The target is RsfA, an anti-sigma-F factor antagonist from Actinomycetes. Its site combines an exposed strand, neighbouring loops and a helical surface, and the design placed against it is a 63-residue minibinder.

Target sequence: MNPTQAGSFTTPVSNALKATIQHHDSAVIIHARGEIDAANEHTWQDLVTKAAAATTAPEPLVVNLNGLDFMGCCAVAVLAHEAERCRRRGVDVRLVSRDRAVARIIHACGYGDVLPVHPTTESALSAT

Starting binder: SIEEILERLRTASPEEARDIIKRFWAEGERYTPEDWERLIDFLLENIDRWKKDGFFFPLRRGQ

Computed backbone of the complex, before any changes:
């Protein structure tokens, strides 16, 4: 199945960002694909905020980045700011990427302490 | 030809750099893991320049 229609949850024009929210047991998983930059930062922020609101402590919010082709520091900042808000209510935000560069990028953007990166979704879901 | 890419990036305008990065990504299978690491190293070493100009990092495709 290939749902090609864009949702109308925010701005009607979508750049190359495609993202979904999955409920996995009690955890919430974002699957992001394409690219995130300043042009679609607003869409990314709305999605992250929505997914975070659906996540209840002590369960994690997991963000799967394996489908991204390009990621700007603005995308990292959105995640980091949400992670700080989530931490205050007992929700961890954990990232997933097979690309070792992602962790390096996050640290260089200044958010390495806030956004742990796991190699697999399973690792992110089972972390304590 | 990773050396050519890095040399072009040293003096590229924001628009040129974006094009160079996207072309690198599109041809990414022609580059070694070491080439990818060198590009990321370069972008990270110049991150203040890139953040101001709205640059983004190419990521290797997930399957």
């Amino acid at each position: 199945m290939n749902p090609t229609q864009a949702g109308s949850f925010t701005t009607p024009v979508s750049n190359a960002l495609k993202a979904t929210i999955q409920h996995h047991d009690s955890a919430v998983i974002i699957h992001a694909r394409g690219e995130i930059d300043a042009a679609n930062e607003h869409t990314w922020q709305d999605l992250v905020t929505k997914a975070a609101a659906a996540t209840t402590a002590p369960e994690p919010l997991v963000v799967n980045l394996n489908g991204l082709d390009f990621m700007g520091c603005c995308a990292v900042a959105v995640l980091a700011h949400e992670a700080e808000r989530c931490r205050r209510r007992g929700v961890d935000v954990r990232l997933v990427s097979r690309d070792r560069a992602v962790a390096r990028i996050i640290h260089a953007c200044g958010y390495g302490d806030v956004l742990p990166v796991h190699p697999t979704t399973e690792s992110a879901l089972s972390a304590t | 030809s990773i050396e050519e890419i890095l040399e072009r990036l040293r003096t590229a305008s924001p628009e040129e750099a974006r094009d160079i990065i996207k072309r690198f990504w599109a041809e990414g299978e022609r580059y070694t893991p070491e080439d990818w690491e060198r590009l990321i190293d370069f972008l990270l070493e110049n991150i203040d320049r890139w953040k101001k100009d709205g640059f983004f990092f190419p990521l290797r495709r997930g399957q």

On the target, the strand carries Asp69, Phe70 and Met71, with acidic Glu35 and Asp37 to one side and a largely nonpolar helical patch, from Ala101 to Cys109, to the other. The binder meets these with its second and third helices and its C-terminal loop. All structures and outcomes here come from computer prediction, and none is a laboratory measurement. Each step edits the binder and is compared with the baseline, the best design so far.

Step 1 makes p.Glu37Arg in helix 3 and p.Phe57Asp in the loop, and ranks far worse. In the baseline, binder Glu37 only grazes target Arg104, while binder Phe57 pairs its backbone with target Met71 and rests against Ile105. The edited binder cannot be placed reliably. Putting a carboxylate on that nonpolar surface is the likelier problem, though the edits are not separated.

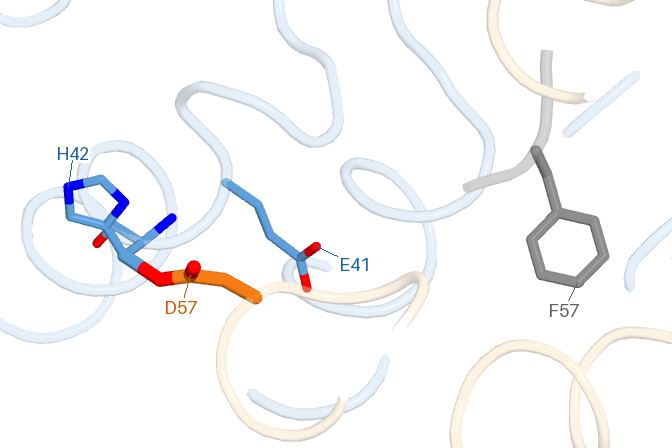
Close-up of p.Phe57Asp with the old binder laid onto the new pose, showing the old side chain in gray, the new one in orange and target Glu41 and His42 in blue. In every panel, a dashed line is a polar contact in that particular model; the discussion ignores those that don't recur across predictions.

Step 2 pairs p.Ile21Val in helix 2 with p.Ile47Leu in helix 3. The ranking is about the same. Binder Val21 still reaches target Phe70. Binder Leu47 only brushes target Cys73 and Ala108, where isoleucine sits against both and Cys109, and binder Leu59 picks up target Met71. Both swaps preserve aliphatic character, which may explain the tolerance. Neither is kept.

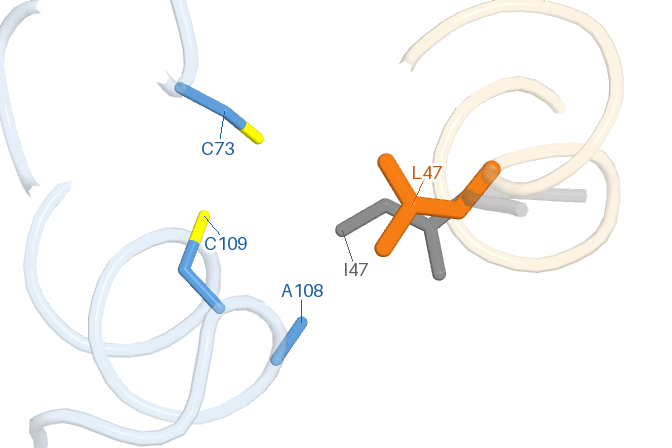
The edit p.Ile47Leu beside target Cys73, Ala108 and Cys109.

In step 3, p.Trp25His in helix 2 and p.Leu59Tyr in the loop together rank worse. Binder His25 keeps tryptophan's contacts with target Asp69 and Phe70 and adds a hydrogen bond to Asp69. Binder Tyr59 retains its backbone pairing but leaves target Leu68 and spreads over Phe70, Met71 and Ile105. A bulky ring with a hydroxyl may suit this nonpolar spot less well than leucine.

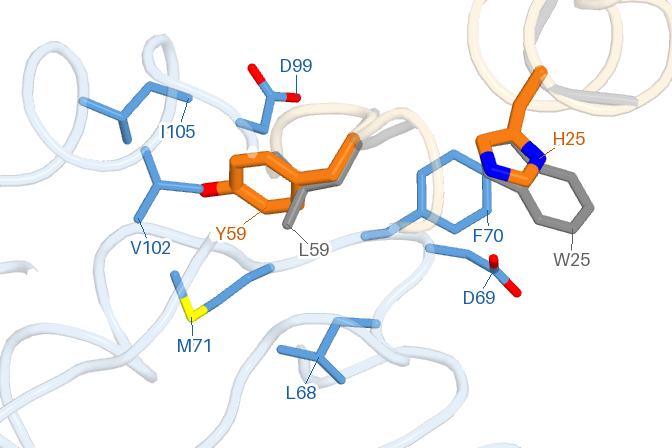
The edits p.Leu59Tyr and p.Trp25His near target Leu68, Asp69, Phe70 and Val102, with the old binder overlaid on the new pose.

Step 4 introduces p.Ile21Tyr in helix 2 and p.Arg61Lys in the loop. It ranks far worse. Binder Tyr21 hardly reaches target Phe70, which isoleucine covers, and binder Lys61 loses arginine's faint contact with target Asp69. Elsewhere, binder Arg18 loses its salt bridge to target Asp37 and binder Leu59 leaves target Val102, while new contacts form with target Arg104 and Cys109. The larger ring may disturb how helix 2 sits.

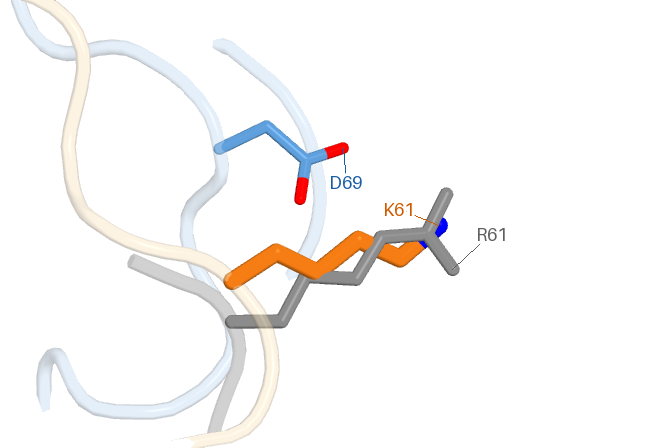
The edit p.Arg61Lys with target Asp69.

With p.Lys22Met in helix 2 and p.Arg61Tyr in the loop, step 5 ranks worse. Binder Met22 lies against target Phe70 as lysine does, but cannot form its salt bridge to target Glu35. Binder Tyr61 finds no lasting partner. Both edits remove a positive charge near an acidic target residue, a plausible cause of the decline.

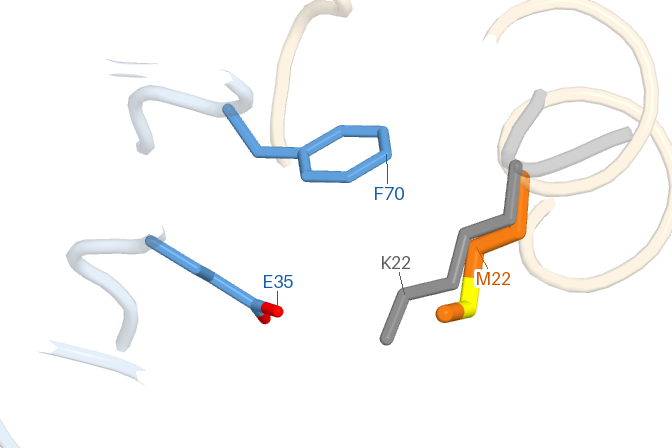
The edit p.Lys22Met with target Glu35 and Phe70.

Step 6 combines p.Gly28Ala in helix 2 with p.Phe56Pro in the loop and comes out roughly level, so the baseline stays. Binder position 28 makes no stable target contact in either form. Binder Pro56 keeps target Phe70 but gives up Met71, suggesting that a large aromatic ring is dispensable here.

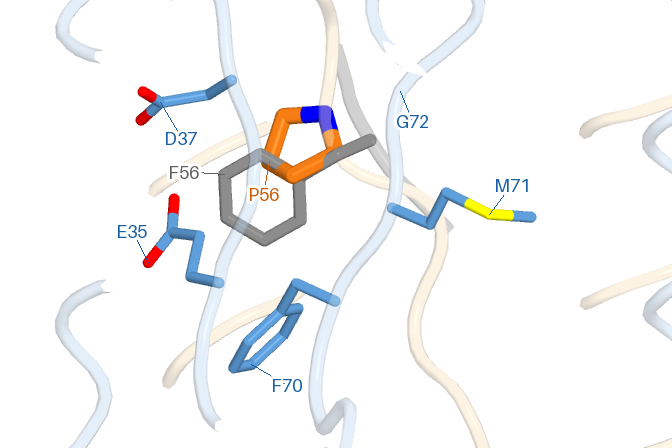
The edit p.Phe56Pro among target Glu35, Asp37, Phe70 and Met71.

Step 7 makes p.Trp25His in helix 2 and p.Gly54Asn in the loop. The design ranks better, and both edits enter the baseline. Where glycine has no lasting contact, binder Asn54 meets target Asp37 and Ala38 and hydrogen-bonds to the Ala38 backbone. Binder His25 stays on target Asp69 and Phe70. Binder Glu37 also gains a salt bridge to target Arg100, and binder Leu59 reaches target Met71. The new loop contact is a plausible contributor, though it is not isolated. Because His25 is accepted here, Tyr59 becomes the main suspect in step 3.

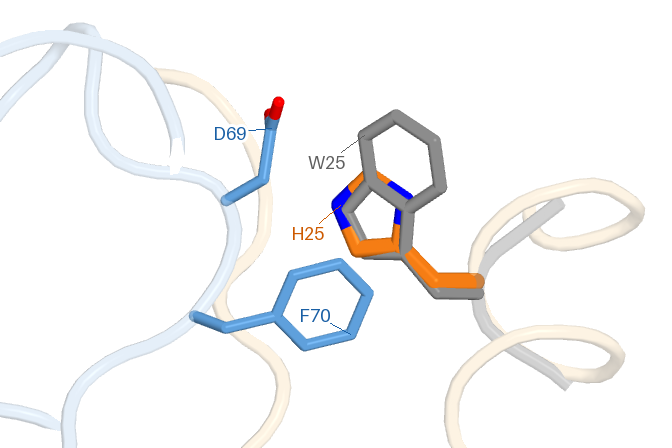
The edit p.Trp25His against target Asp69 and Phe70.

Step 8 brings p.Ile21Met in helix 2, p.Ile40Lys in helix 3, and p.Phe55Tyr and p.Arg61His in the loop, and ranks far worse. Binder Met21 loosens contact with target Phe70, and binder Tyr55 remains peripheral. Binder Lys40 adds a salt bridge to target Asp99 but brings charge beside nonpolar Ala101. Binder His61 hydrogen-bonds to target Asp69, where the baseline's arginine now forms a salt bridge, and binder Asn54 loses target Ala38. No single cause stands out, but the new ion pair does not rescue the set.

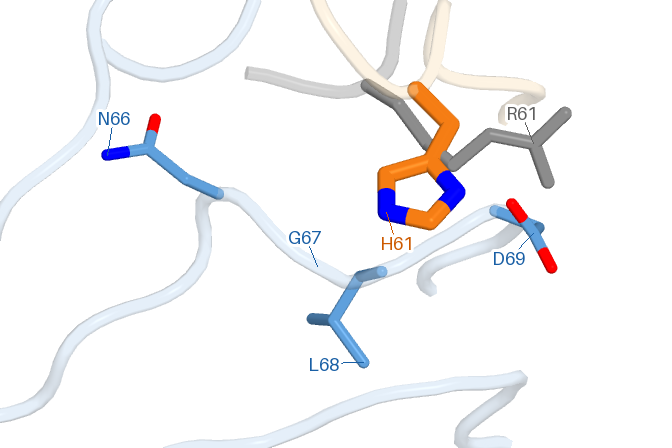
The edit p.Arg61His beside target Asn66, Gly67, Leu68 and Asp69.

Step 9 applies p.His25Phe in helix 2, p.Asp41Leu and p.Ile47Met in helix 3, and p.Asn54His in the loop. The result ranks far worse. With no dependable pose, only the old contacts offer clues: binder Asp41 forms a salt bridge with target Arg104, which leucine cannot do, and binder Asn54 bonds to the backbone of target Ala38. Either change could matter, as could the other edits.

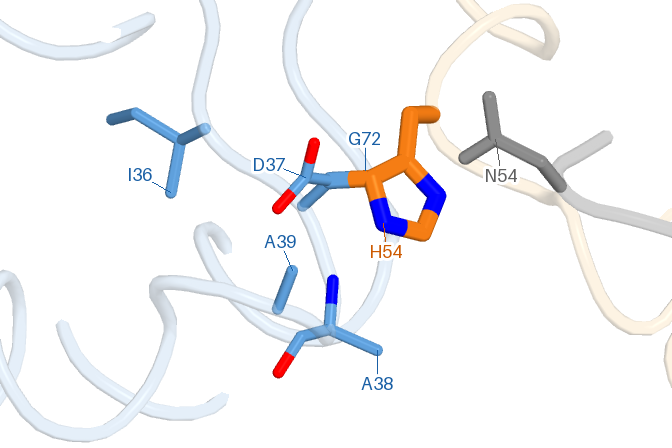
The edit p.Asn54His near target Asp37, Ala38 and Gly72, with the old binder overlaid on the new pose.

In step 10, p.Arg18Lys in helix 2, p.Leu44Gln in helix 3, and p.Pro58Trp and p.Gly62Lys in the loop rank far worse as a group. The binder shifts on the target. Its Lys18 keeps the salt bridge to target Asp37 but not Glu35, and its Gln44 trades target Arg104 and Ile105 for Ala108. Binder Trp58 meets target Ile105 instead of Phe70, and binder Lys62 loses a backbone bond to target Asn66. A polar group on the helical patch and extra bulk in the loop could each drive the shift.

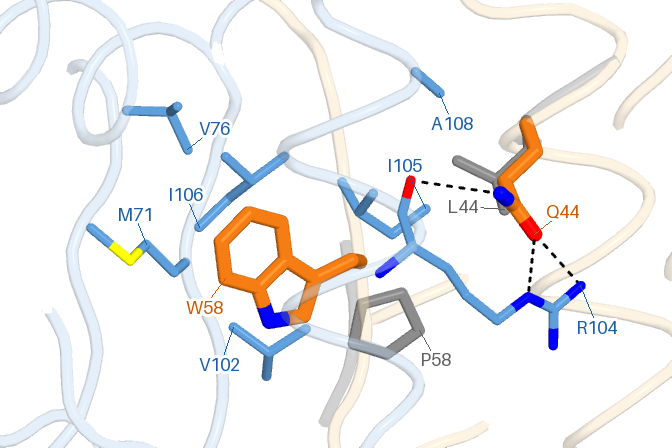
The edits p.Pro58Trp and p.Leu44Gln near target Arg104, Ile105 and Ala108, with the old binder overlaid on the new pose.

Step 11, with p.Ile40Met in helix 3 and p.Phe56Val in the loop, leaves the ranking essentially unchanged and is not adopted. Binder Met40 keeps target Ala101 and extends to Ile105. Binder Val56 keeps target Phe70 and Met71 and adds Asp37. Both positions appear to accept other nonpolar shapes, although the extra contacts bring no evident gain.

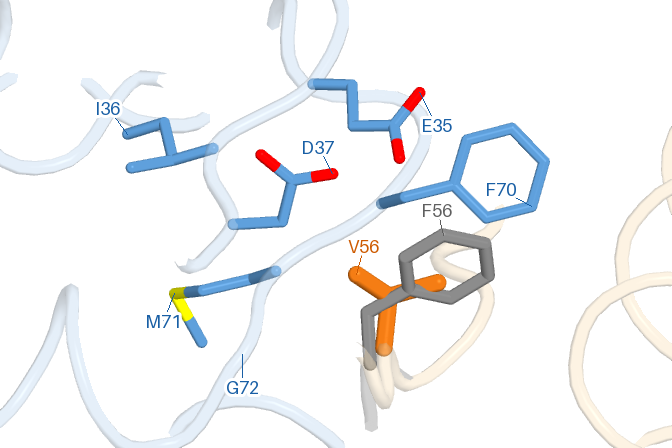
The edit p.Phe56Val among target Asp37, Phe70 and Met71.

Step 12 makes p.Lys22Asn in helix 2 and p.Leu59Asn in the loop, and ranks far worse. The shorter, neutral binder Asn22 loses the salt bridge to target Glu35 and most contact with Phe70. Binder Asn59 gains a hydrogen bond to the backbone of target Leu68 but leaves Met71 and Val102. That bond seems poor compensation for the lost charge pairing and nonpolar packing.

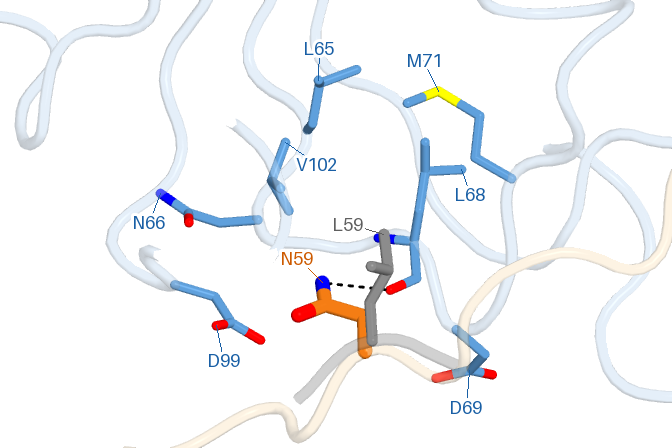
The edit p.Leu59Asn with target Leu68, Asp69, Met71 and Val102.

Step 13 introduces p.Leu44Phe in helix 3 and p.Leu59Phe in the loop. This pair ranks far worse. Both rings keep the leucines' contacts, with binder Phe44 adding target Ala108 and binder Phe59 adding target Asp69 and Ile105. The contacts do not explain the drop, though crowding around Ile105 is possible.

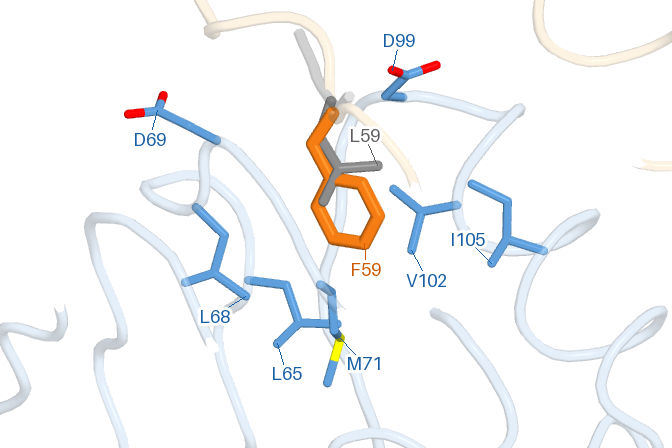
The edit p.Leu59Phe with target Leu68, Met71, Val102 and Ile105.

The loop edits p.Asn54Asp and p.Leu59Tyr make up step 14, which ranks far worse. Binder Asp54 leaves target Asp37 and Ala38 for Cys74, perhaps because its side chain is repelled by Asp37 and can no longer donate a hydrogen bond. Binder Tyr59 again loses target Leu68. Tyrosine, asparagine and phenylalanine at this position all accompany a decline, although each comes with another edit.

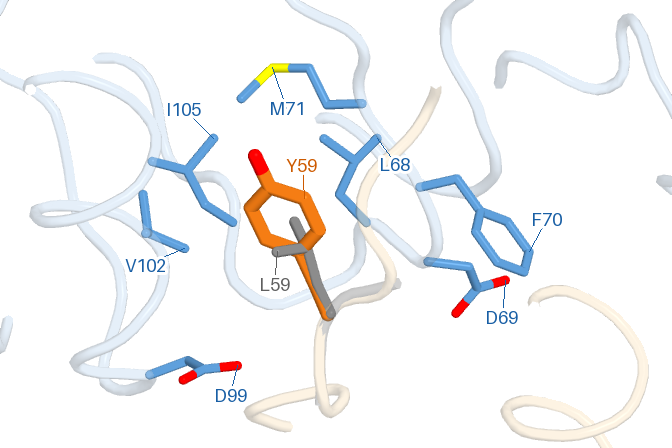
The edit p.Leu59Tyr with target Leu68, Phe70, Val102 and Ile105.

Step 15 combines p.Ile21Ala and p.His25Phe in helix 2, p.Ile40Met in helix 3 and p.Phe56Val in the loop. It ranks better and becomes the baseline. Binder Ala21 only skims target Phe70, while binder Phe25 sets a nonpolar ring against target Asp69 and Phe70. Binder Met40 and Val56 repeat their contacts from step 11. Since that pair makes little difference alone, the gain probably needs one or both helix 2 edits. A small residue at position 21 may let its neighbours settle around target Phe70.

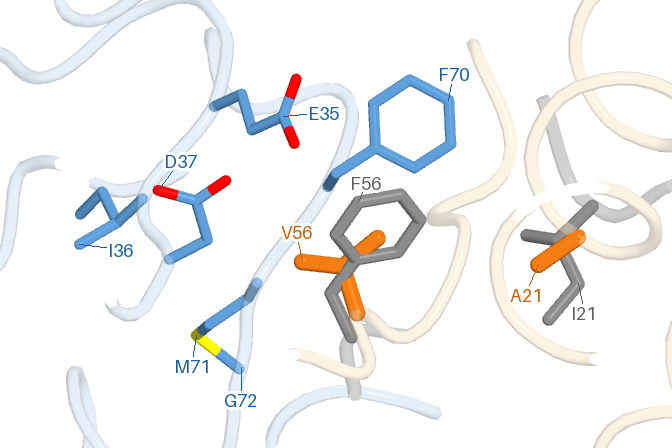
The edits p.Phe56Val and p.Ile21Ala around target Glu35, Asp37, Phe70 and Met71.

In step 16, the loop receives p.Lys51Leu and p.Val56Asp, and the design ranks far worse. Binder Leu51 keeps lysine's contact with target Cys73. Binder Asp56 loses target Met71 and places a negative charge close to Asp37. Binder Arg18 loses its salt bridges to target Glu35 and Asp37, and binder Asn54 its bond to target Ala38. Repulsion at this acidic patch is the likeliest explanation.

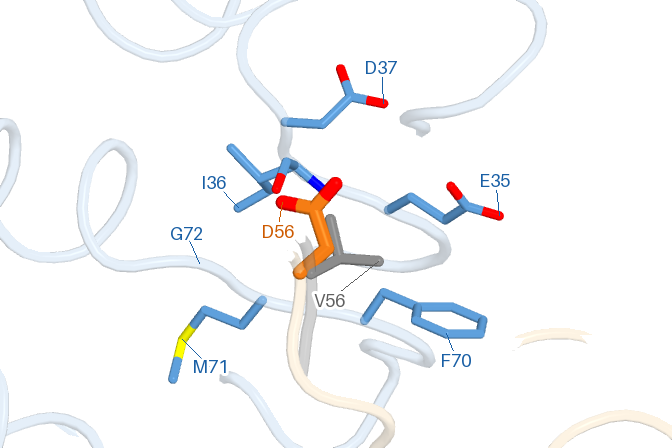
The edit p.Val56Asp beside target Glu35, Asp37, Phe70 and Met71.

Step 17 makes p.Ile5Val in helix 1 and p.Asp53Ser in the loop. It ranks better, and both edits are carried forward. Neither position has a stable target contact before or after. Binder Lys51 gains target Cys109, while binder Asn54 loses its packing against target Ala38. These small changes do not account for the improvement, though removing a negative charge from a loop near acidic target residues might help.

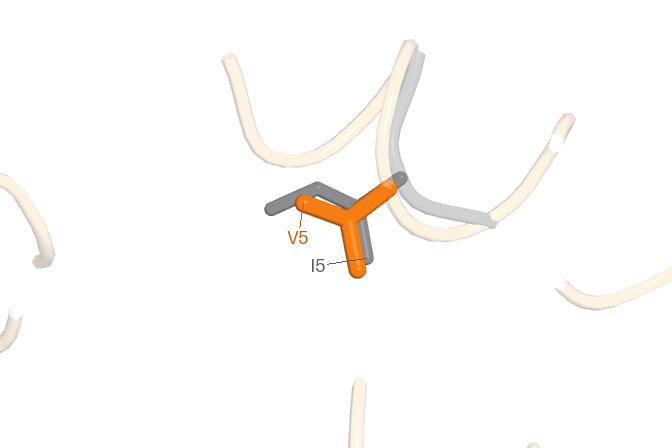
The edit p.Ile5Val, with no target residue near enough to draw.

Step 18 applies p.Ala21Gln and p.Lys22Arg in helix 2, p.Ile47Glu in helix 3 and p.Val56Glu in the loop. Together they rank far worse. No trustworthy pose emerges. In the baseline, binder Ile47 rests on target Ala108 and binder Val56 lies against target Asp37, Phe70 and Met71. Glutamate would probably suit neither setting, consistent with step 16, but the helix 2 edits may also contribute.

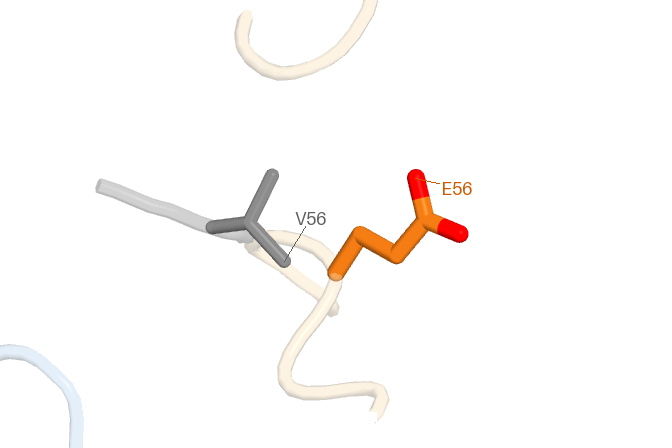
The edit p.Val56Glu with the old binder overlaid on the new pose and no target residue near enough to draw.

The best design overall comes from step 17. It ranks far better than the start and has a confidently predicted interface. Relative to the start, it carries p.Ile5Val, p.Ile21Ala, p.Trp25Phe, p.Ile40Met, p.Asp53Ser, p.Gly54Asn and p.Phe56Val.

Final binder: SIEEVLERLRTASPEEARDIAKRFFAEGERYTPEDWERLMDFLLENIDRWKKSNFVFPLRRGQ

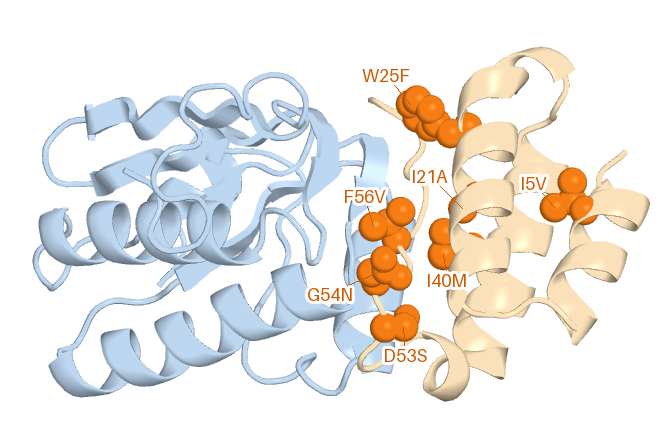
The whole final complex, with the target in pale blue, the binder in pale orange and side chains that differ from the start as orange spheres.

The predictions favor a binder whose loop pairs with the target's exposed strand, through backbone bonds from binder Phe57 to target Met71 and from binder Leu59 to target Asp69. Around target Phe70, they favor binder Phe25, Pro58 and a nonpolar residue at 56, with alanine, valine or isoleucine at 21. Nonpolar binder Met40, Leu44 and Ile47 cover target Ala101, Ile105 and Ala108. Complementary charges line the edges: binder Arg18 and Lys22 at the patch formed by target Glu35 and Asp37, binder Arg61 at target Asp69, and binder Asp41 at target Arg104. Asparagine is the favored residue at binder position 54.

Because the edits come in groups, these preferences are inferences. The predictions disfavor acidic side chains at binder positions 47, 54, 56 and 57, aromatic or polar replacements for Leu44 and Leu59, longer side chains at 21, and loss of the positive charge at 22. Added contacts alone are a poor guide to predicted binding, especially when they cost a nonpolar fit or an existing salt bridge.